Client: The target is DNA topoisomerase IV from Flavobacteriaceae, possibly just one domain of it: MRKLSVIIVVICLSCYTPKRDCQDFKLGKFKYEALVDGELEQTLFIRNDSLQIEVYKNQTDTSEIRWINDCEFILTPLHPESILDQYQMHMKIISTTKNSYTFQYNVVGETQKETGRATKVEP

The starting antibody Fv has a heavy chain (HC) and a light chain (LC), each numbered sequentially: VH: EVQLQQSGPELVKPGASVKISCKASGYTSTNSSFNWVKQSHGKSLEWIGDILQLNGKTSYNQKFKARATLTVDKSSSTAYMELRSLTSEDSAVYYCVKERGSFFFPDFKEVWGTGTTVTVSS VL: DIVMTQSPASLAVSLGQRATISCRASKSVNYHGKNRLHWYQQKPGQPPKLLIYLASNRISGVPVRFSGSGSGTDFTLNIHPVEEEDVATYYCQHSSLNTSTFGSGTKLEIK

Predicted starting complex, target first:
Amino acid sequence: MRKLSVIIVVICLSCYTPKRDCQDFKLGKFKYEALVDGELEQTLFIRNDSLQIEVYKNQTDTSEIRWINDCEFILTPLHPESILDQYQMHMKIISTTKNSYTFQYNVVGETQKETGRATKVEP
Amino acid sequence: EVQLQQSGPELVKPGASVKISCKASGYTSTNSSFNWVKQSHGKSLEWIGDILQLNGKTSYNQKFKARATLTVDKSSSTAYMELRSLTSEDSAVYYCVKERGSFFFPDFKEVWGTGTTVTVSS
Amino acid sequence: DIVMTQSPASLAVSLGQRATISCRASKSVNYHGKNRLHWYQQKPGQPPKLLIYLASNRISGVPVRFSGSGSGTDFTLNIHPVEEEDVATYYCQHSSLNTSTFGSGTKLEIK
Repeated sequence: MRKLSVIIVVICLSCYTPKRDCQDFKLGKFKYEALVDGELEQTLFIRNDSLQIEVYKNQTDTSEIRWINDCEFILTPLHPESILDQYQMHMKIISTTKNSYTFQYNVVGETQKETGRATKVEP
Repeated sequence: EVQLQQSGPELVKPGASVKISCKASGYTSTNSSFNWVKQSHGKSLEWIGDILQLNGKTSYNQKFKARATLTVDKSSSTAYMELRSLTSEDSAVYYCVKERGSFFFPDFKEVWGTGTTVTVSS
Repeated sequence: DIVMTQSPASLAVSLGQRATISCRASKSVNYHGKNRLHWYQQKPGQPPKLLIYLASNRISGVPVRFSGSGSGTDFTLNIHPVEEEDVATYYCQHSSLNTSTFGSGTKLEIK
């Protein structure tokens, strides 16, 4: 039946929102891995309501977090050390699983975006 | 592996300008900065400035700010340094240095070019 | 601006012994718990090579016989035991958001 098919499609398109439970990832420790100049690199994100601490090879860096909504936040390095640290980063959680999330990030004011996946590390 | 190819040696007259190129090849990220360093007669090292590959934002050593211009071609991963109003004191080797910056991987992953010799002769 | 003063200007050390190179900053280079002081090695005809960043962190692949220490204004690069391939000029560098300053260098020789 044509009406039923249209209703089903409209219901699926209108009501379909990928499940994102961003609150499960607001606090805690997360492992982020990425290719950097062709090598696999790893950083630990330690996050609370206002700060993210990033741990890389025994080096730590701290950023202030400003949440825009449940799934998006702005990182501002507390103590910029180089031209690479002078920018704010927009972070957006775009999907979640039980123990991981995917995210986009970009320099605030720029359109180029990068993506990543982070996985819970013990609570 | 990232490699930096610098343009060849320059012989120029006092008062002229020079523009040196530095092309990055290999696995490169746009989240990088290029630094320029002058080395006079195999001794003194002086930082000239840096430029962010992503958006071209620059910082300059005040000593060079009036005479130096840093630019970058993001798509080709090529940085440029123009130095104007040359004097004999500008005769030196000029290095480009690419710093691999990740906003989440703050390691000093730097690569140095092989240098460009500039000779300013009257 | 911060002036980086290296000493000695040259140093001759027997193979297997300890080389100690000093770098003093005119102002503290400690920035929120990080000492922004780096060490480079330069062999003739080559660009400088970063050995140690943030006072004490060895770059991957740098032998453990290279070590950095110090804080605030006074920093040391130690090479122990000195090997033939360590003949080079060593530079300290301070870097910050808007500037970078190098020391004048220390030439290491084998006696």

Consultant: All structures and effects here come from computation, not from experiment.

Client: What happens with HC p.Leu52Asp plus LC p.Tyr53Phe?

Consultant: Computed binding goes down sharply, and the mutant cannot be placed reliably on the target. HC Leu52 normally rests against target Ile83, Leu84 and Tyr87, while framework LC Tyr53 makes no stable contact. Putting a charge on that hydrophobic patch is the likelier cause, though the pair cannot be separated.

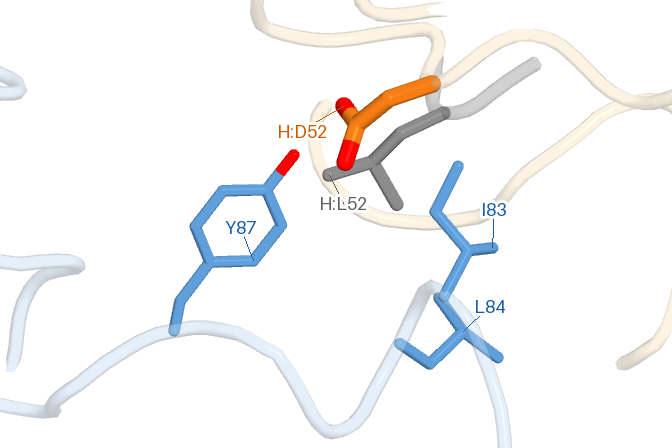
HC p.Leu52Asp overlaid on the earlier pose, with the old side chain gray, the new one orange and target Ile83, Leu84 and Tyr87 blue. The close-ups each come from a single predicted structure, whose polar contacts are dashed; a bond that most other predictions lack is treated as absent in the text.

Client: And HC p.Phe105Thr with LC p.Ser96Thr?

Consultant: These are expected to hurt. HC Phe105 nestles among target Tyr32, Ala34, Val36, Glu41, Gln42, Thr43 and Tyr56, whereas threonine retains only Glu41, probably being too small for the space. LC position 96 grazes target Glu81 either way, and the LC also loses contacts with target His79.

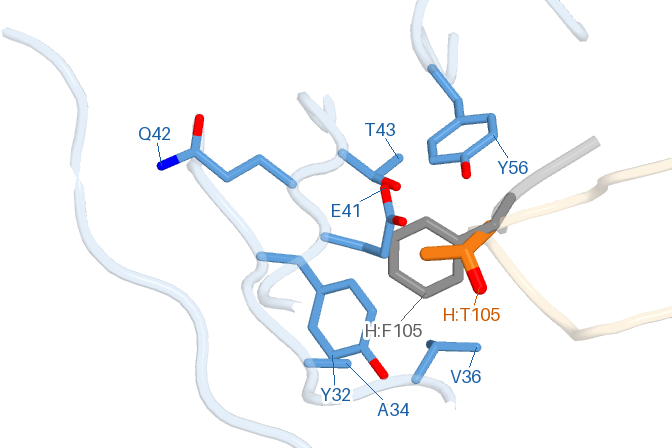
HC p.Phe105Thr beside target Tyr32, Val36, Glu41 and Tyr56.

Client: What about LC p.Ser96Pro alone?

Consultant: It is predicted to be damaging. Proline meets target Ser82, and the HC's CDR-H3 gains hydrogen bonds, but HC Lys57 loses its bond to target Gln86 and HC Asp50 leaves target Ile83. The rigid proline may shift how the antibody sits.

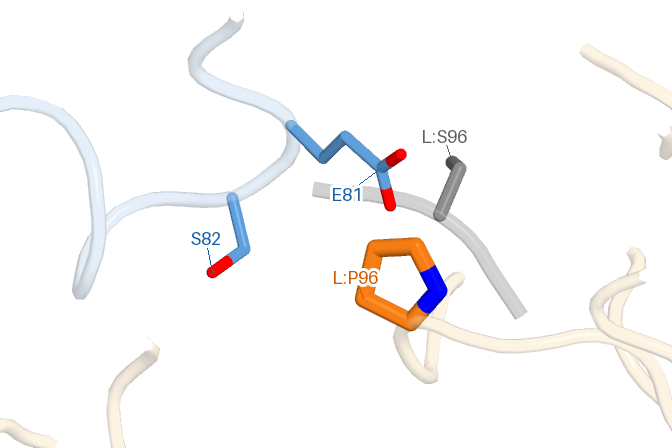
LC p.Ser96Pro near target Glu81 and Ser82, with the old binder overlaid on the new pose.

Client: How does HC p.Leu52Tyr with HC p.Phe104Met fare?

Consultant: Computed binding goes down. HC Tyr52 keeps leucine's partners. HC Phe104 occupies a pocket of target Tyr32, Phe45, Glu54, Leu75, Met91 and Tyr105; methionine gives up Glu54, Leu75 and Met91 while reaching target Phe103 and Thr43. A flexible chain may fill this pocket less well than a ring, although either substitution could contribute.

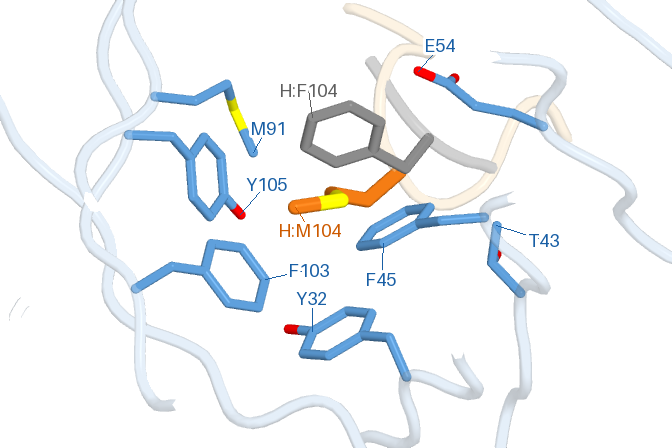
HC p.Phe104Met among target Tyr32, Phe45, Met91 and Tyr105.

Client: What does HC p.Lys57Glu do?

Consultant: It is expected to hurt. This CDR-H2 lysine lies along target Ile83 and Gln86, hydrogen-bonding to the latter, and glutamate only brushes them. Its shorter reach or negative charge may suit this acidic stretch poorly.

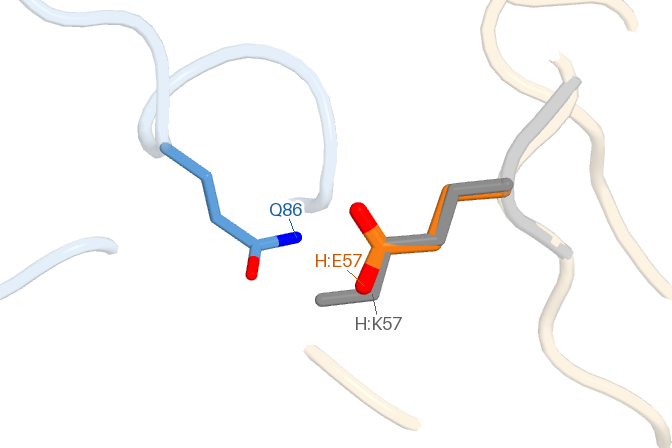
HC p.Lys57Glu near target Gln86, with the old binder overlaid on the new pose.

Client: And LC p.Lys34Ala?

Consultant: The substitution is predicted to be severely damaging. This CDR-L1 lysine forms salt bridges with target Asp61 and Glu81. Alanine can make neither, which probably explains the drop, and a new hydrogen bond from HC Tyr27 to target Gln112 does not compensate.

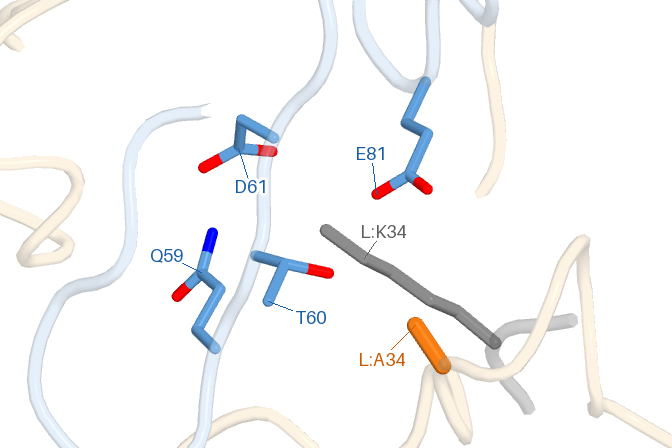
LC p.Lys34Ala beside target Asp61 and Glu81.

Client: What about HC p.Asp50Phe with HC p.Phe104Tyr?

Consultant: Computed binding goes down steeply. HC Phe50 adds target Leu84 to the existing Ile83 contact, but HC Tyr104 keeps only target Glu54 from the pocket. Its hydroxyl may be hard to bury there, or the bulk at HC position 50 may displace neighbours, since HC Ser33 and Lys57 also lose contacts.

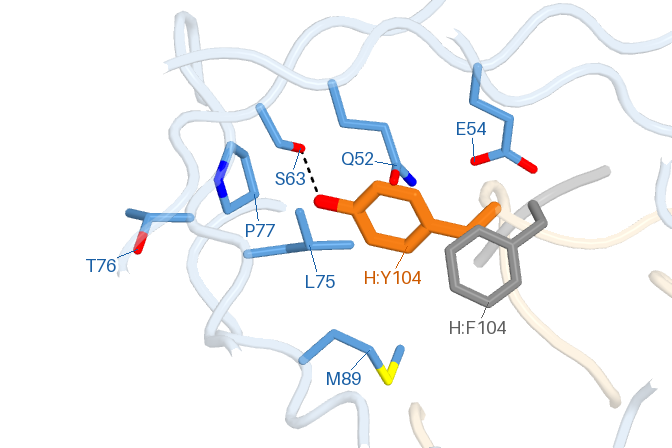
HC p.Phe104Tyr near target Glu54, Leu75 and Met89.

Client: And HC p.Phe105Glu with LC p.Leu97Arg?

Consultant: They are expected to hurt badly. HC Glu105 abandons the ring's packing and merely skims target Thr43 and Glu54, plausibly because a carboxylate suits neither hydrophobic nor acidic neighbours. LC Arg97 trades leucine's contacts with target Ser82 and Gln86 for a backbone hydrogen bond with Glu81, and LC Lys34 loses its bridge to that glutamate.

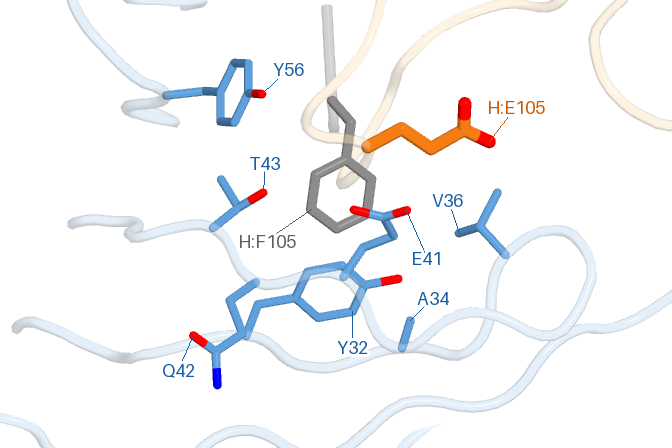
HC p.Phe105Glu beside target Tyr32, Glu41, Thr43 and Tyr56.

Client: How does HC p.Phe104Trp compare?

Consultant: It is predicted to be highly damaging, and no dependable binding arrangement emerges. Tryptophan is presumably too large. Together with the methionine and tyrosine mutants, this suggests a pocket closely matched to phenylalanine.

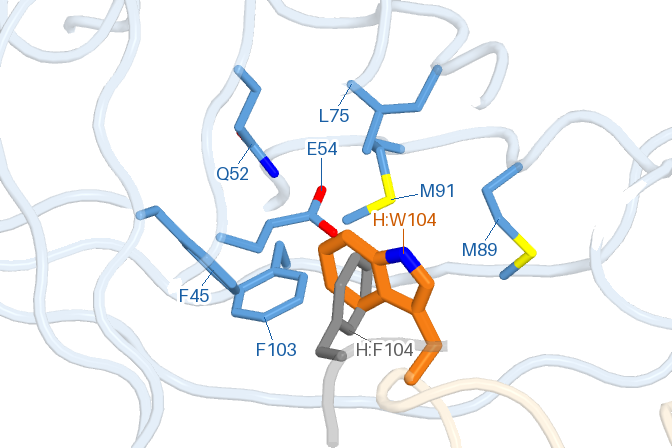
HC p.Phe104Trp among target Phe45, Leu75, Met91 and Phe103.

Client: What happens with HC p.Arg100Tyr plus LC p.Asn57Gln?

Consultant: Computed binding goes up, and this mutant becomes the working design in place of the starting one. The salt bridge from HC Arg100 to target Asp37 disappears, and neither new side chain touches the target consistently, so their own contacts do not explain the gain. It may be indirect: HC Asn31 now meets target Leu84, HC Ser102 meets target Val36, and LC Leu97 meets target Pro80.

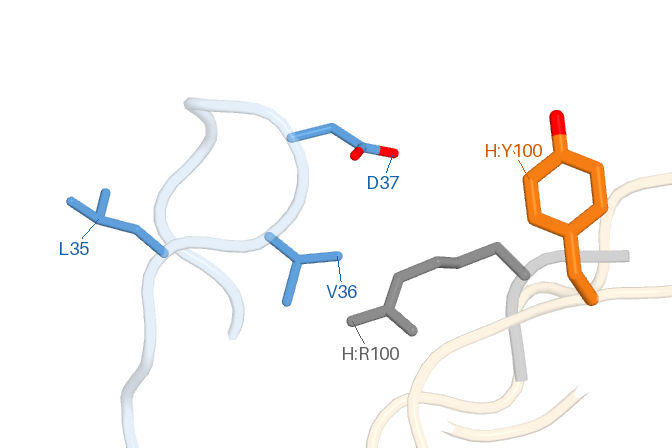
HC p.Arg100Tyr near target Leu35, Val36 and Asp37.

Client: On that background, what about HC p.Lys57Met with HC p.Ser102Phe?

Consultant: The pair is predicted to be tolerated, with no clear gain, and is not kept. HC Met57 loses the hydrogen bond to target Gln86 but, unlike glutamate, lies against both Ile83 and Gln86, so a long side chain may matter more than the bond. HC Phe102 adds target Asp37 to the Val36 contact. Opposing effects could also be cancelling.

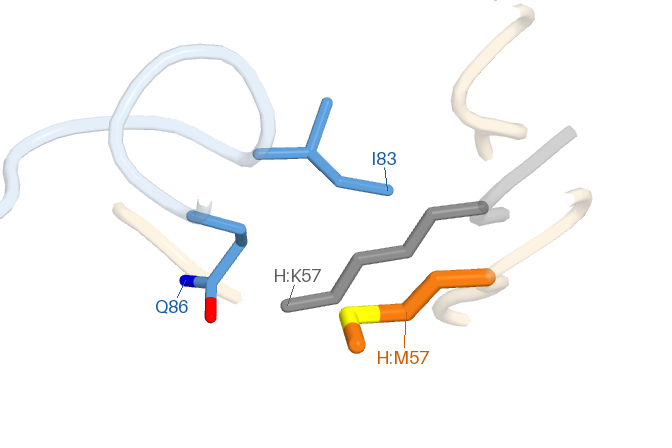
HC p.Lys57Met beside target Ile83 and Gln86.

Client: And HC p.Thr30Asp with HC p.Phe105Gln?

Consultant: Here computed binding goes down heavily. HC Asp30 gains a backbone hydrogen bond with target Tyr87 but sits close to the similarly charged target Glu110. HC Gln105 loses the ring's contacts and hardly reaches target Glu54. Every polar replacement at HC position 105 sheds packing, which points to a need for the ring, though each comes with a second substitution.

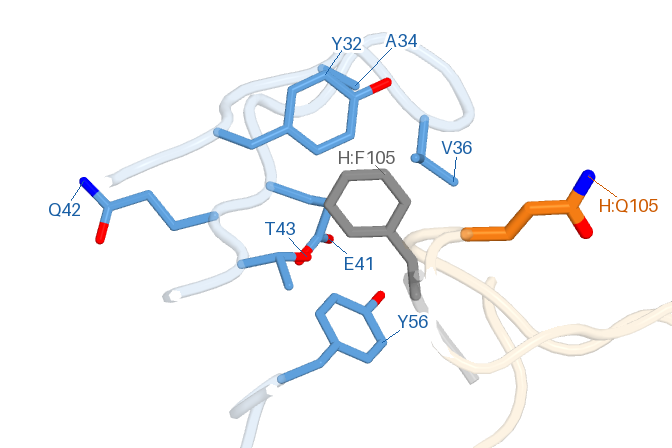
HC p.Phe105Gln beside target Tyr32, Val36, Glu41 and Tyr56.

Client: What does HC p.Asn31Tyr do?

Consultant: It is predicted to be advantageous and joins the working design. In CDR-H1, asparagine touches target Leu84 and hydrogen-bonds to its backbone; tyrosine gives up that bond but lies against both Leu84 and Tyr87. The broad ring probably covers this hydrophobic surface better. HC Leu54 also gains a backbone hydrogen bond with target Tyr87.

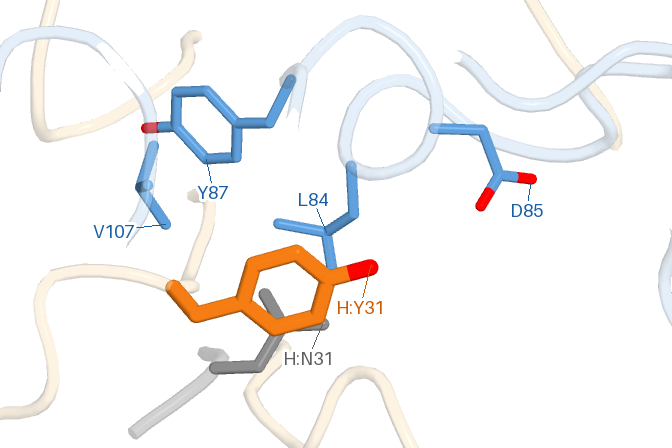
HC p.Asn31Tyr beside target Leu84, Tyr87 and Val107.

Client: How about HC p.Ser102Asp with LC p.His32Tyr?

Consultant: These are expected to help, and both enter the working design. HC Ser102 has no lasting contact in this background, whereas aspartate touches and hydrogen-bonds to target Tyr105, whose hydroxyl is a natural partner for a carboxylate. LC Tyr32 leans on target His79 as histidine does. The new bond is a plausible cause, but neither substitution is isolated.

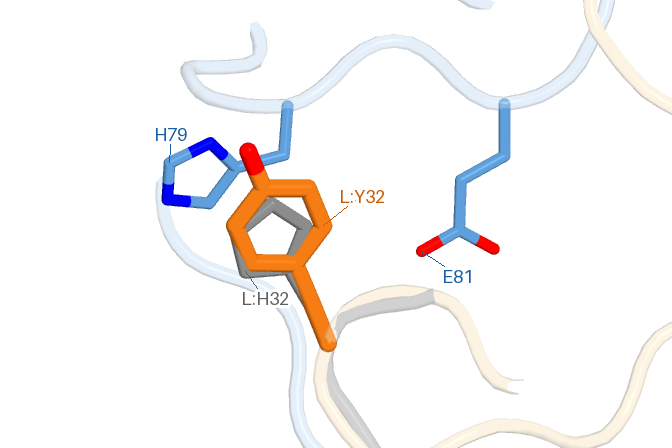
LC p.His32Tyr near target His79 and Glu81.

Client: And LC p.Gln57Gly?

Consultant: Computed binding stays about level, so the working design keeps glutamine. Neither residue at this CDR-L2 position holds a contact with the target, which probably explains the indifference.

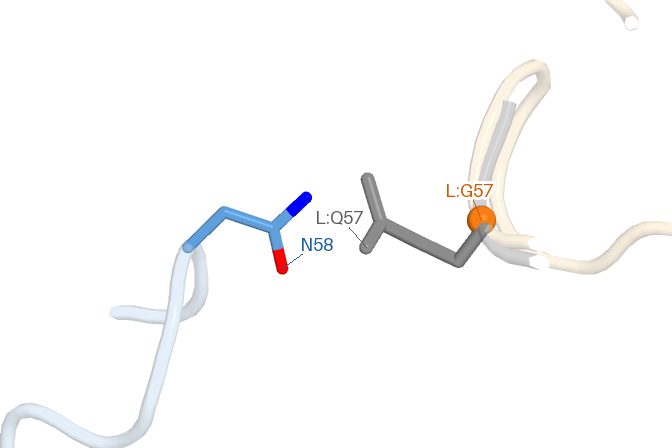
LC p.Gln57Gly near target Asn58.

Client: Which design comes out best overall?

Consultant: The one carrying HC p.Asn31Tyr, p.Arg100Tyr and p.Ser102Asp with LC p.His32Tyr and p.Asn57Gln. Its computed binding is far above the starting design's, and its interface is modelled with confidence: VH: EVQLQQSGPELVKPGASVKISCKASGYTSTYSSFNWVKQSHGKSLEWIGDILQLNGKTSYNQKFKARATLTVDKSSSTAYMELRSLTSEDSAVYYCVKEYGDFFFPDFKEVWGTGTTVTVSS VL: DIVMTQSPASLAVSLGQRATISCRASKSVNYYGKNRLHWYQQKPGQPPKLLIYLASQRISGVPVRFSGSGSGTDFTLNIHPVEEEDVATYYCQHSSLNTSTFGSGTKLEIK

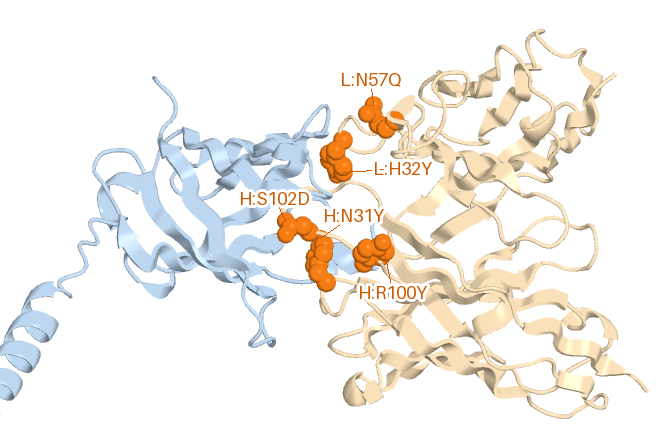
The final complex, with the target pale blue, the binder pale orange and side chains that differ from the start as orange spheres.

Client: So what does this target want from a binder?

Consultant: The predictions favor phenylalanine at both HC 104 and HC 105, one in the pocket around target Phe45, Leu75 and Met91, the other among target Tyr32, Val36 and Tyr56. They favor hydrophobic cover for target Ile83, Leu84 and Tyr87, from HC Leu52 and Tyr31, and a long side chain at HC 57 beside target Gln86.

Among polar contacts, they favor a positive charge at LC 34 facing target Asp61 and Glu81, and possibly an acceptor at HC 102 for target Tyr105. LC Arg36 also pairs with target Glu81, and HC Asp107 with target Lys57, though neither is varied here. The salt bridge from HC position 100 appears dispensable.

They argue against tryptophan at HC 104, glutamate at HC 57, alanine at LC 34 and proline at LC 96. With less certainty, because the substitutions come in pairs, they also advise avoiding methionine or tyrosine at HC 104, polar side chains at HC 105 and a negative charge at HC 52.